The target was a DNA-binding helix-turn-helix protein from Leptospira.

Target sequence (residues cited without a prefix): MDITALEKKLVHIIKEERIYLDEDIRLPDVSEELGISVHQLSFFLNNHLGMNFNNYINRFRVEEAKSMLINDPSRSVVSVGIAVGFNSNSSFYKAFLKETGMSPKQFRETQTKVIHFQSSPSPTTDVPSETKLSL

Starting antibody Fv (heavy chain H: and light chain L:, each numbered sequentially): VH: EVQLVQSGAEVKKPGESLKISCKGSGYTSRFYYIGWVRQMPGEGLEWLGIINHVSSRTKYSPSFQGQVTISVDKSINTAYLHWSSLKASDTAMYFCARRDIGRPEGGESTSWFDPWGQGTLVTVSS VL: EIQMTQSPSTLSASVGDRVTITCRASQSVNLFLAWYQQKPGKAPKLLIYKTSNLHSGVPSRFSASGSGTEFTLTISGLQPDDFATYYCQQSQDETYAFGQGTKVEIK

Co-folded model of the target and the binder:
Amino acid sequence: MDITALEKKLVHIIKEERIYLDEDIRLPDVSEELGISVHQLSFFLNNHLGMNFNNYINRFRVEEAKSMLINDPSRSVVSVGIAVGFNSNSSFYKAFLKETGMSPKQFRETQTKVIHFQSSPSPTTDVPSETKLSL
Amino acid sequence: EVQLVQSGAEVKKPGESLKISCKGSGYTSRFYYIGWVRQMPGEGLEWLGIINHVSSRTKYSPSFQGQVTISVDKSINTAYLHWSSLKASDTAMYFCARRDIGRPEGGESTSWFDPWGQGTLVTVSS
Amino acid sequence: EIQMTQSPSTLSASVGDRVTITCRASQSVNLFLAWYQQKPGKAPKLLIYKTSNLHSGVPSRFSASGSGTEFTLTISGLQPDDFATYYCQQSQDETYAFGQGTKVEIK
Repeated sequence: MDITALEKKLVHIIKEERIYLDEDIRLPDVSEELGISVHQLSFFLNNHLGMNFNNYINRFRVEEAKSMLINDPSRSVVSVGIAVGFNSNSSFYKAFLKETGMSPKQFRETQTKVIHFQSSPSPTTDVPSETKLSL
Repeated sequence: EVQLVQSGAEVKKPGESLKISCKGSGYTSRFYYIGWVRQMPGEGLEWLGIINHVSSRTKYSPSFQGQVTISVDKSINTAYLHWSSLKASDTAMYFCARRDIGRPEGGESTSWFDPWGQGTLVTVSS
Repeated sequence: EIQMTQSPSTLSASVGDRVTITCRASQSVNLFLAWYQQKPGKAPKLLIYKTSNLHSGVPSRFSASGSGTEFTLTISGLQPDDFATYYCQQSQDETYAFGQGTKVEIK
């Protein structure tokens, strides 16, 4: 299995068809399109990309959400999360924080200030419940 | 224009098998779901199940058990609803409907059904 | 399983009236709710997607709102073409349950 060719094909399918927008997308749906087994795709994602399928898909969803937050500033954060394929506001916030280090609201505020002024103000952290207690 | 055309009306006896079809045309994307809906005479809409066109992954309504099978033939863009043994209580109108995965321009997550097939009337009587 | 309950089951109204149909979910469906119109002998037609967005070609007299477990469809200035049965449908999960329907009849 050519790892570089597989990754190129995977990124192409996901970005061109925008299948990350499907809140019900599953690993078999993607492996079938690639012509490989679920086990082969899972192995590739975990061993070569260091992430599971959900995290991989959420990375593309968050990138789309970043664009949408900036390009439509009157649109609610909840609506943006749903639009890019998240099933819940909680999962959207969690994925967004993981990928960007801040909440969607904070991200929009930071980007709006940067666009308008040459210097950025100190960002504030406004993170919905993110206490991690698991070991 | 995306269209769904269903197979014609059926008159069957209890215990017979039946397969009805839902053929799509005018597609701009190969990534979509087909759902099936039942409407018994004079009653509301009931969800039966959904199939992913690419993977054939299905999810059935909990309200019925393996009495019907949803399938696809990708080569002719056709989804099927299949009964191995019909019952009189299967008498109903059956609709198929399409859920797209993102639209080409400015697409967002879609979790609604448009378009719908015209319906297939299935009559099961002794 | 998420259950959807519509009220009223039947509604009598005159042309020009403002009518409101409610849909309640047994558990939160967030914003994953659609409204369909169905006329006798015809397939359902999408009216509203994602709680409040009008589908292309739907007249502006239709509006909808809600979130979580409570949703409404409003027709302002009822027209003869609007006498039909209306269904809500959740898409929070893959059971896609419908409400039982609301028939809007001429008074």

All structures and effects described here were predicted, and none rests on a binding measurement.

## Candidate 1

Changing H:valine 54 to proline and L:aspartate 93 to asparagine gave higher predicted affinity. H:Val54 had rested against Glu32 and Glu33, whereas the proline lay against Asp29 and Glu33. Nearby, H:Ser55 gained packing with Pro28 and H:Arg57 with Asp29, suggesting a better-seated loop. L:93 made no stable contact in either form, although removing a negative charge may have suited this acidic target. The candidate became the incumbent.

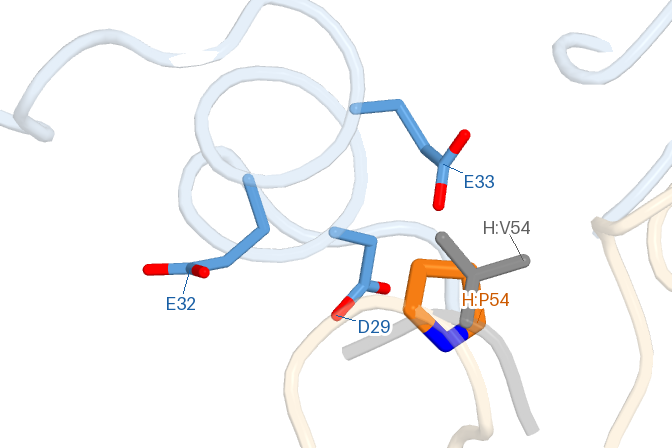
H:valine 54 to proline, with the old side chain gray, the new one orange, and target Asp29, Glu32 and Glu33 blue. The close-ups each come from a single predicted structure, whose polar contacts are dashed; only those that persist from model to model count as bonds in the text.

## Candidate 2

With H:arginine 99 to tyrosine and H:glutamate 108 to glutamine, the modelled interaction got weaker. H:Arg99 had formed salt bridges with Asp22, Glu23 and Asp24, and H:Glu108 with Arg75. Their neutral replacements only grazed Glu23 and Arg75, respectively, so lost charge pairing was the likely cause. Neither edit was kept.

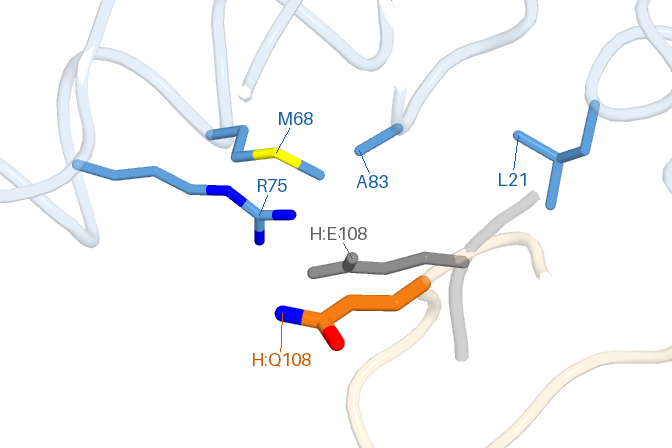
H:glutamate 108 to glutamine, with target Leu21, Met68, Arg75 and Ala83.

## Candidate 3

The edits H:phenylalanine 31 to leucine and L:leucine 31 to valine were expected to reduce affinity sharply. The phenyl ring had spanned Ile13, Glu17, Ile19 and Glu33, but leucine reached only Ile19. Shortening L:31 gave up Ser79 and Ile82. The binder shifted, and H:Tyr33 lost its hydrogen bond to Asp22. The smaller side chains apparently filled these surfaces poorly, and the incumbent stood.

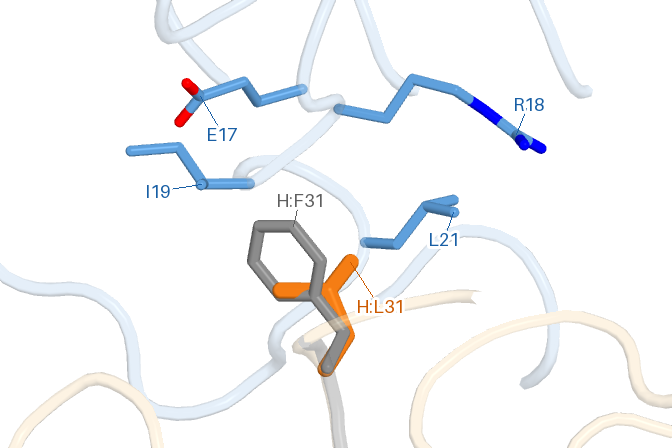
H:phenylalanine 31 to leucine near target Glu17, Arg18 and Ile19, with the old binder superposed on the new pose.

## Candidate 4

Predicted affinity was far lower after H:phenylalanine 31 to histidine and H:isoleucine 101 to aspartate, and both were discarded. The original side chains had both touched Ile19, and H:Ile101 also lay against Asp22. No reliable binding geometry emerged for the variant. Plausibly, polar groups covered Ile19 badly, and Asp22 repelled the new carboxylate.

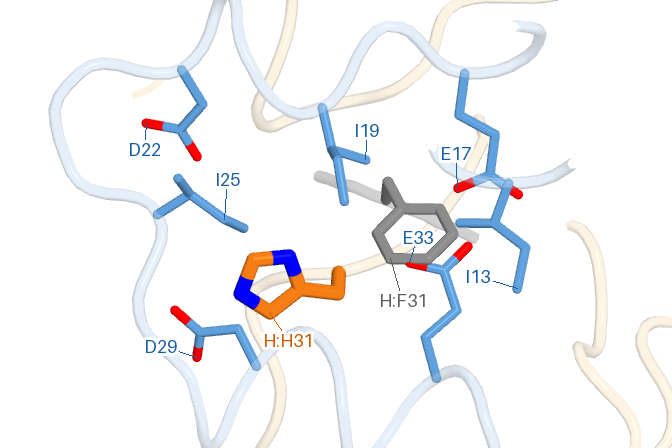
H:phenylalanine 31 to histidine, with target residues including Ile13, Glu17, Ile19 and Glu33.

## Candidate 5

Together, H:tyrosine 33 to proline and H:glutamate 108 to arginine were predicted to destabilize the complex greatly. Proline kept neither the tyrosine's hydrogen bond to Asp22 nor its packing there. The antibody docked differently, with H:108 paired to Glu23 instead of Arg75. That new salt bridge evidently did not offset the losses, and the incumbent remained.

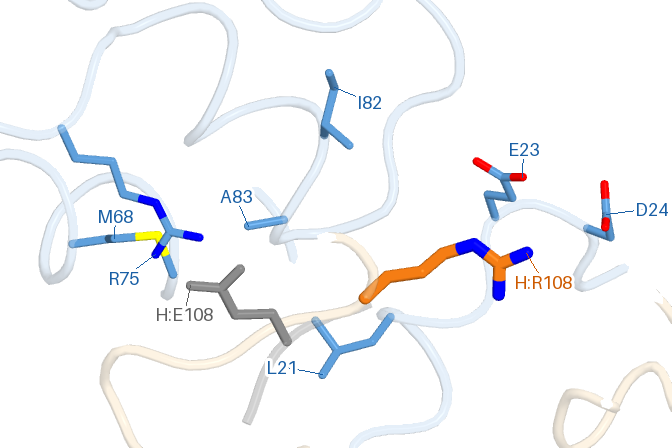
H:glutamate 108 to arginine, with target residues including Glu23, Arg75 and Ala83.

## Candidate 6

This candidate combined H:phenylalanine 31 to tyrosine with H:serine 111 to tyrosine, and its modelled interaction was much weaker. It could not be placed on the target with confidence and was dropped. An added hydroxyl may have fitted badly beside Ile13 and Ile19, or a bulky ring may have disrupted the hydrogen bond from H:Ser111 to Glu23.

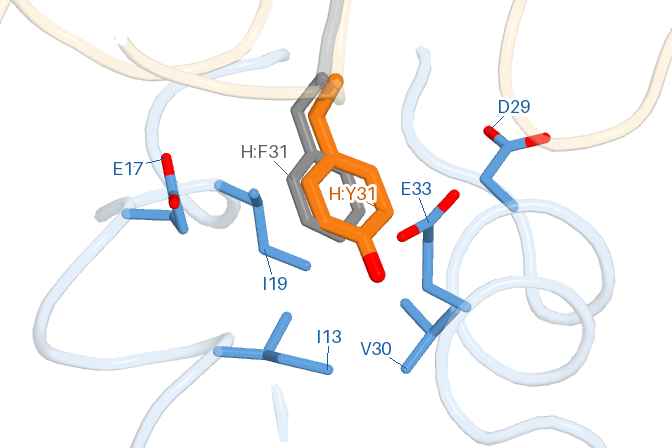
H:phenylalanine 31 to tyrosine, overlaid on the earlier pose near target Ile13, Glu17, Ile19 and Glu33.

## Candidate 7

Editing H:glycine 102 to threonine and L:phenylalanine 32 to tryptophan lowered predicted affinity steeply. H:Gly102 had skimmed Glu17, Arg18 and Ile19, while L:Phe32 sat against Glu23 and Ile82. Both edits added bulk near the target, so crowding was possible, but the pose was too uncertain to show it. The incumbent was retained.

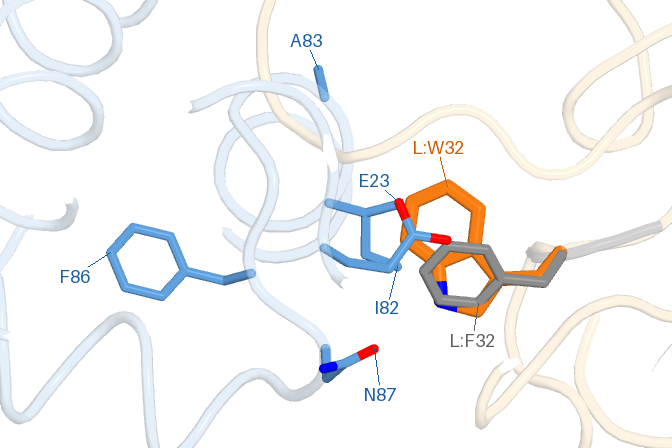
L:phenylalanine 32 to tryptophan, overlaid on the earlier pose near target Glu23, Ile82 and Asn87.

## Candidate 8

The combination of H:phenylalanine 31 to histidine, H:serine 111 to threonine and L:leucine 31 to asparagine was expected to reduce affinity severely. In a displaced pose, histidine left the Ile13 and Ile19 patch and merely brushed Asp22 and Asp24. H:111 lost its hydrogen bond to Glu23, and L:31 its packing with Ser79 and Ile82. Exchanging nonpolar contacts for polar side chains probably contributed, and no edit was kept.

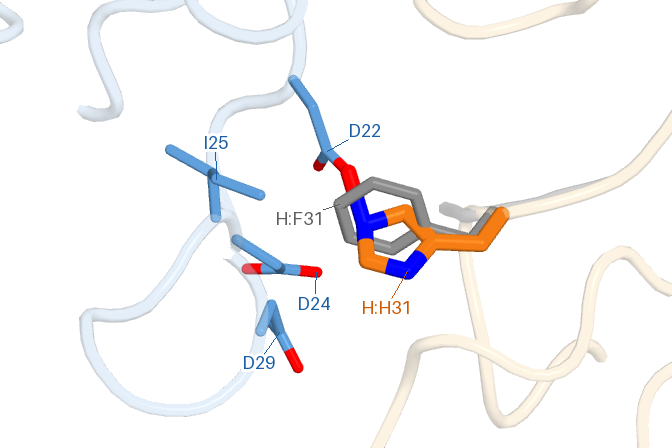
H:phenylalanine 31 to histidine near target Asp22, Asp24, Ile25 and Asp29, with the old binder superposed on the new pose.

## Candidate 9

After H:asparagine 52 to glutamate and H:glycine 106 to serine, the modelled interaction became far weaker. H:Asn52 had hydrogen-bonded to Asp29, and H:Gly106 had lightly touched Arg18. Repulsion between the new glutamate and Asp29 was a reasonable explanation, although no dependable pose was available to support it. The incumbent stayed.

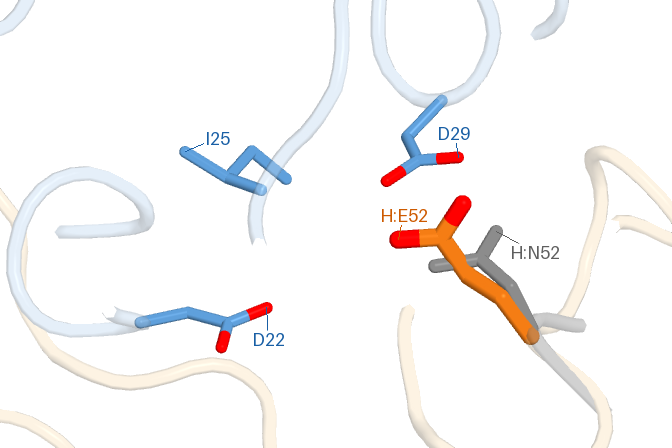
H:asparagine 52 to glutamate, overlaid on the earlier pose near target Asp22, Ile25 and Asp29.

## Candidate 10

Introducing H:proline 54 to glycine, H:glutamate 108 to glutamine and L:phenylalanine 32 to proline was predicted to destabilize the complex markedly. H:54 gave up its packing with Asp29 and Glu33, and L:32 with Glu23 and Ile82. As the binder moved, H:Gln108 settled against Met68 without the Arg75 salt bridge. Losses at separate sites seemed to accumulate, and the candidate was set aside.

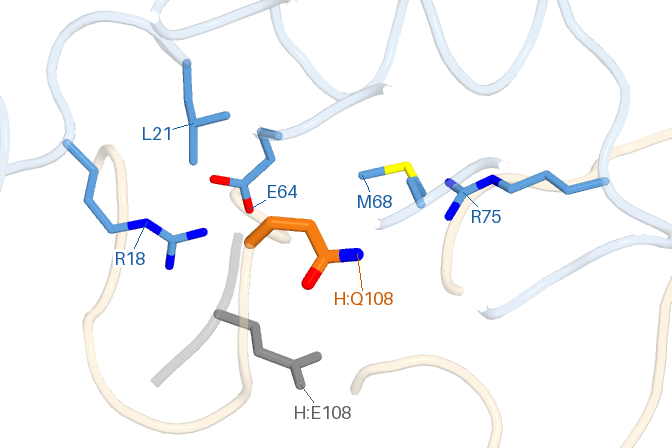
H:glutamate 108 to glutamine near target Met68 and Arg75, with the old binder superposed on the new pose.

## Candidate 11

The edits H:tyrosine 32 to phenylalanine and L:serine 91 to lysine were expected to enhance affinity. Serine had scarcely reached Glu23, whereas the longer, positive lysine formed a salt bridge with it. H:32 had no lasting target contact before or after. The ion pair was thus the likelier contributor, though it was not tested alone, and the gain came despite H:Glu108 and H:Ser109 losing contacts with Ala83. Both edits entered the incumbent.

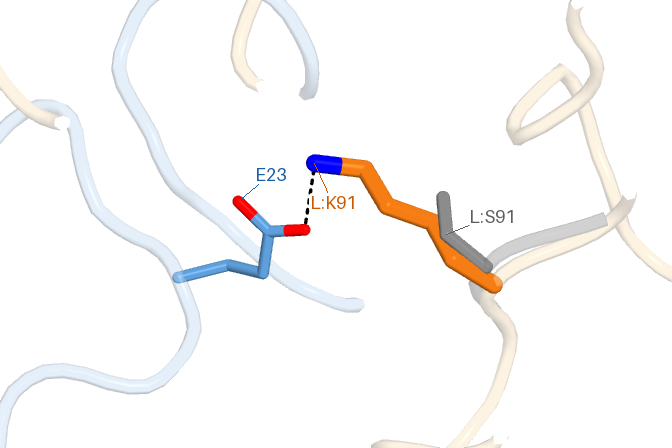
L:serine 91 to lysine, with target Glu23.

## Candidate 12

With H:asparagine 52 to glutamine, H:glutamate 105 to proline and H:tryptophan 112 to glycine, the modelled interaction got stronger. Glutamine stayed against Asp29 without the former hydrogen bond and, unlike the earlier glutamate, brought no negative charge. H:105 and H:112 made no persistent target contact in either form.

Elsewhere, H:Phe31 gained packing with Ile25 and Asp29, and the H:Arg30 backbone bonded to Glu17, while H:Pro54 lost Asp29 and H:Ser55 lost Pro28. These mixed changes did not clearly explain the result. All three edits were carried forward.

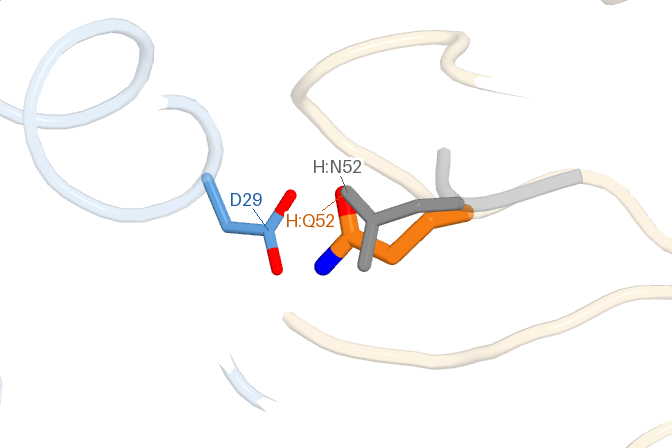
H:asparagine 52 to glutamine, with target Asp29.

## Candidate 13

Changing L:leucine 31 to methionine and L:asparagine 93 to arginine left predicted affinity essentially unchanged. Methionine preserved the nonpolar contact with Ile82. Where asparagine had only grazed Asp24, arginine hydrogen-bonded to the Glu23 backbone and lay against Asn87. L:Lys91 lost its packing with Glu23, however, perhaps cancelling any benefit. The incumbent was kept.

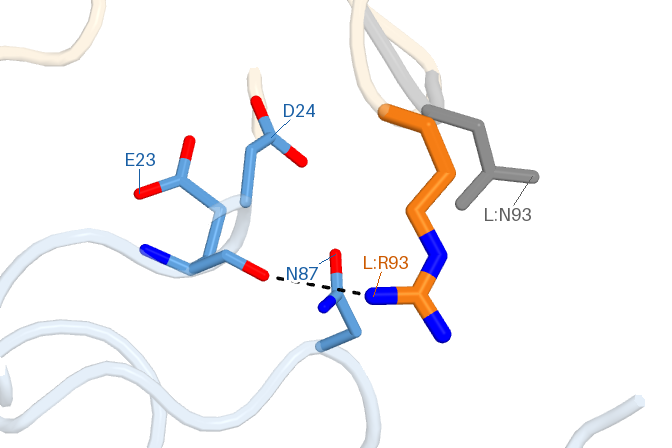
L:asparagine 93 to arginine, with target Glu23, Asp24 and Asn87.

## Candidate 14

Pairing H:proline 104 to isoleucine with L:asparagine 93 to phenylalanine was predicted to leave the complex about as stable as before. H:104 exchanged packing against Arg18 for a hydrogen bond to it through the binder's backbone. L:93 traded a glancing contact with Asp24 for packing against Asn87. Both positions appeared tolerant, and neither edit was adopted.

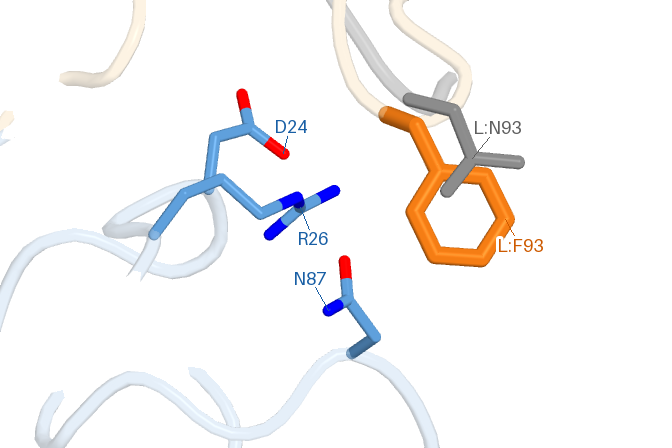
L:asparagine 93 to phenylalanine, with target Asp24, Arg26 and Asn87.

## The final design

Candidate 12 was the best overall, with far higher predicted affinity than the starting antibody. It carried H:Phe32, H:Gln52, H:Pro54, H:Pro105, H:Gly112, L:Lys91 and L:Asn93.

Final sequences: VH: EVQLVQSGAEVKKPGESLKISCKGSGYTSRFFYIGWVRQMPGEGLEWLGIIQHPSSRTKYSPSFQGQVTISVDKSINTAYLHWSSLKASDTAMYFCARRDIGRPPGGESTSGFDPWGQGTLVTVSS VL: EIQMTQSPSTLSASVGDRVTITCRASQSVNLFLAWYQQKPGKAPKLLIYKTSNLHSGVPSRFSASGSGTEFTLTISGLQPDDFATYYCQQKQNETYAFGQGTKVEIK

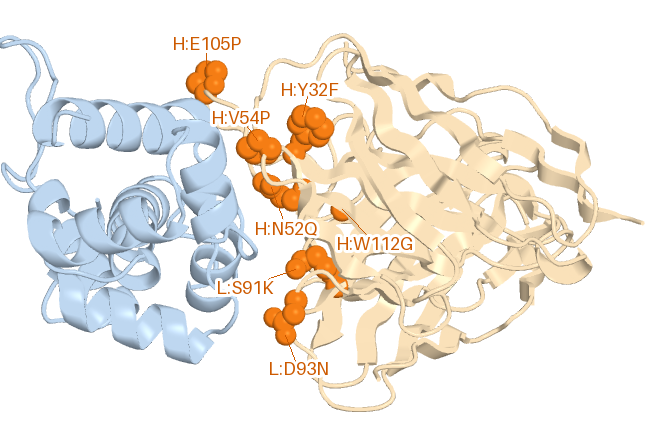
The final complex, with the target pale blue, the binder pale orange, and side chains that differ from the start as orange spheres.

## What the predictions favored

The predictions favored positive side chains facing the acidic stretch from Asp22 to Asp24, supplied by H:Arg99 and L:Lys91 and supported by hydrogen bonds from H:Tyr33 and H:Ser111. Charge pairing continued from H:Arg30 to Glu33, H:Arg57 to Asp29 and H:Glu108 to Arg75.

They also favored nonpolar cover for the target's isoleucines: phenylalanine at H:31 over Ile13, Ile19 and Ile25, isoleucine at H:101 beside Ile19, and L:Phe32 with leucine or methionine at L:31 against Ile82. A neutral amide at H:52 and proline at H:54 suited the helix bearing Asp29 and Glu33.

Because edits always came in groups, rules for single positions remained inferences. Most consistently, every candidate that replaced H:Phe31 had far lower predicted affinity. The predictions also argued against removing the charges at H:99 and H:108, placing carboxylates beside Asp22 or Asp29, and shrinking or greatly enlarging the side chains against Ile82.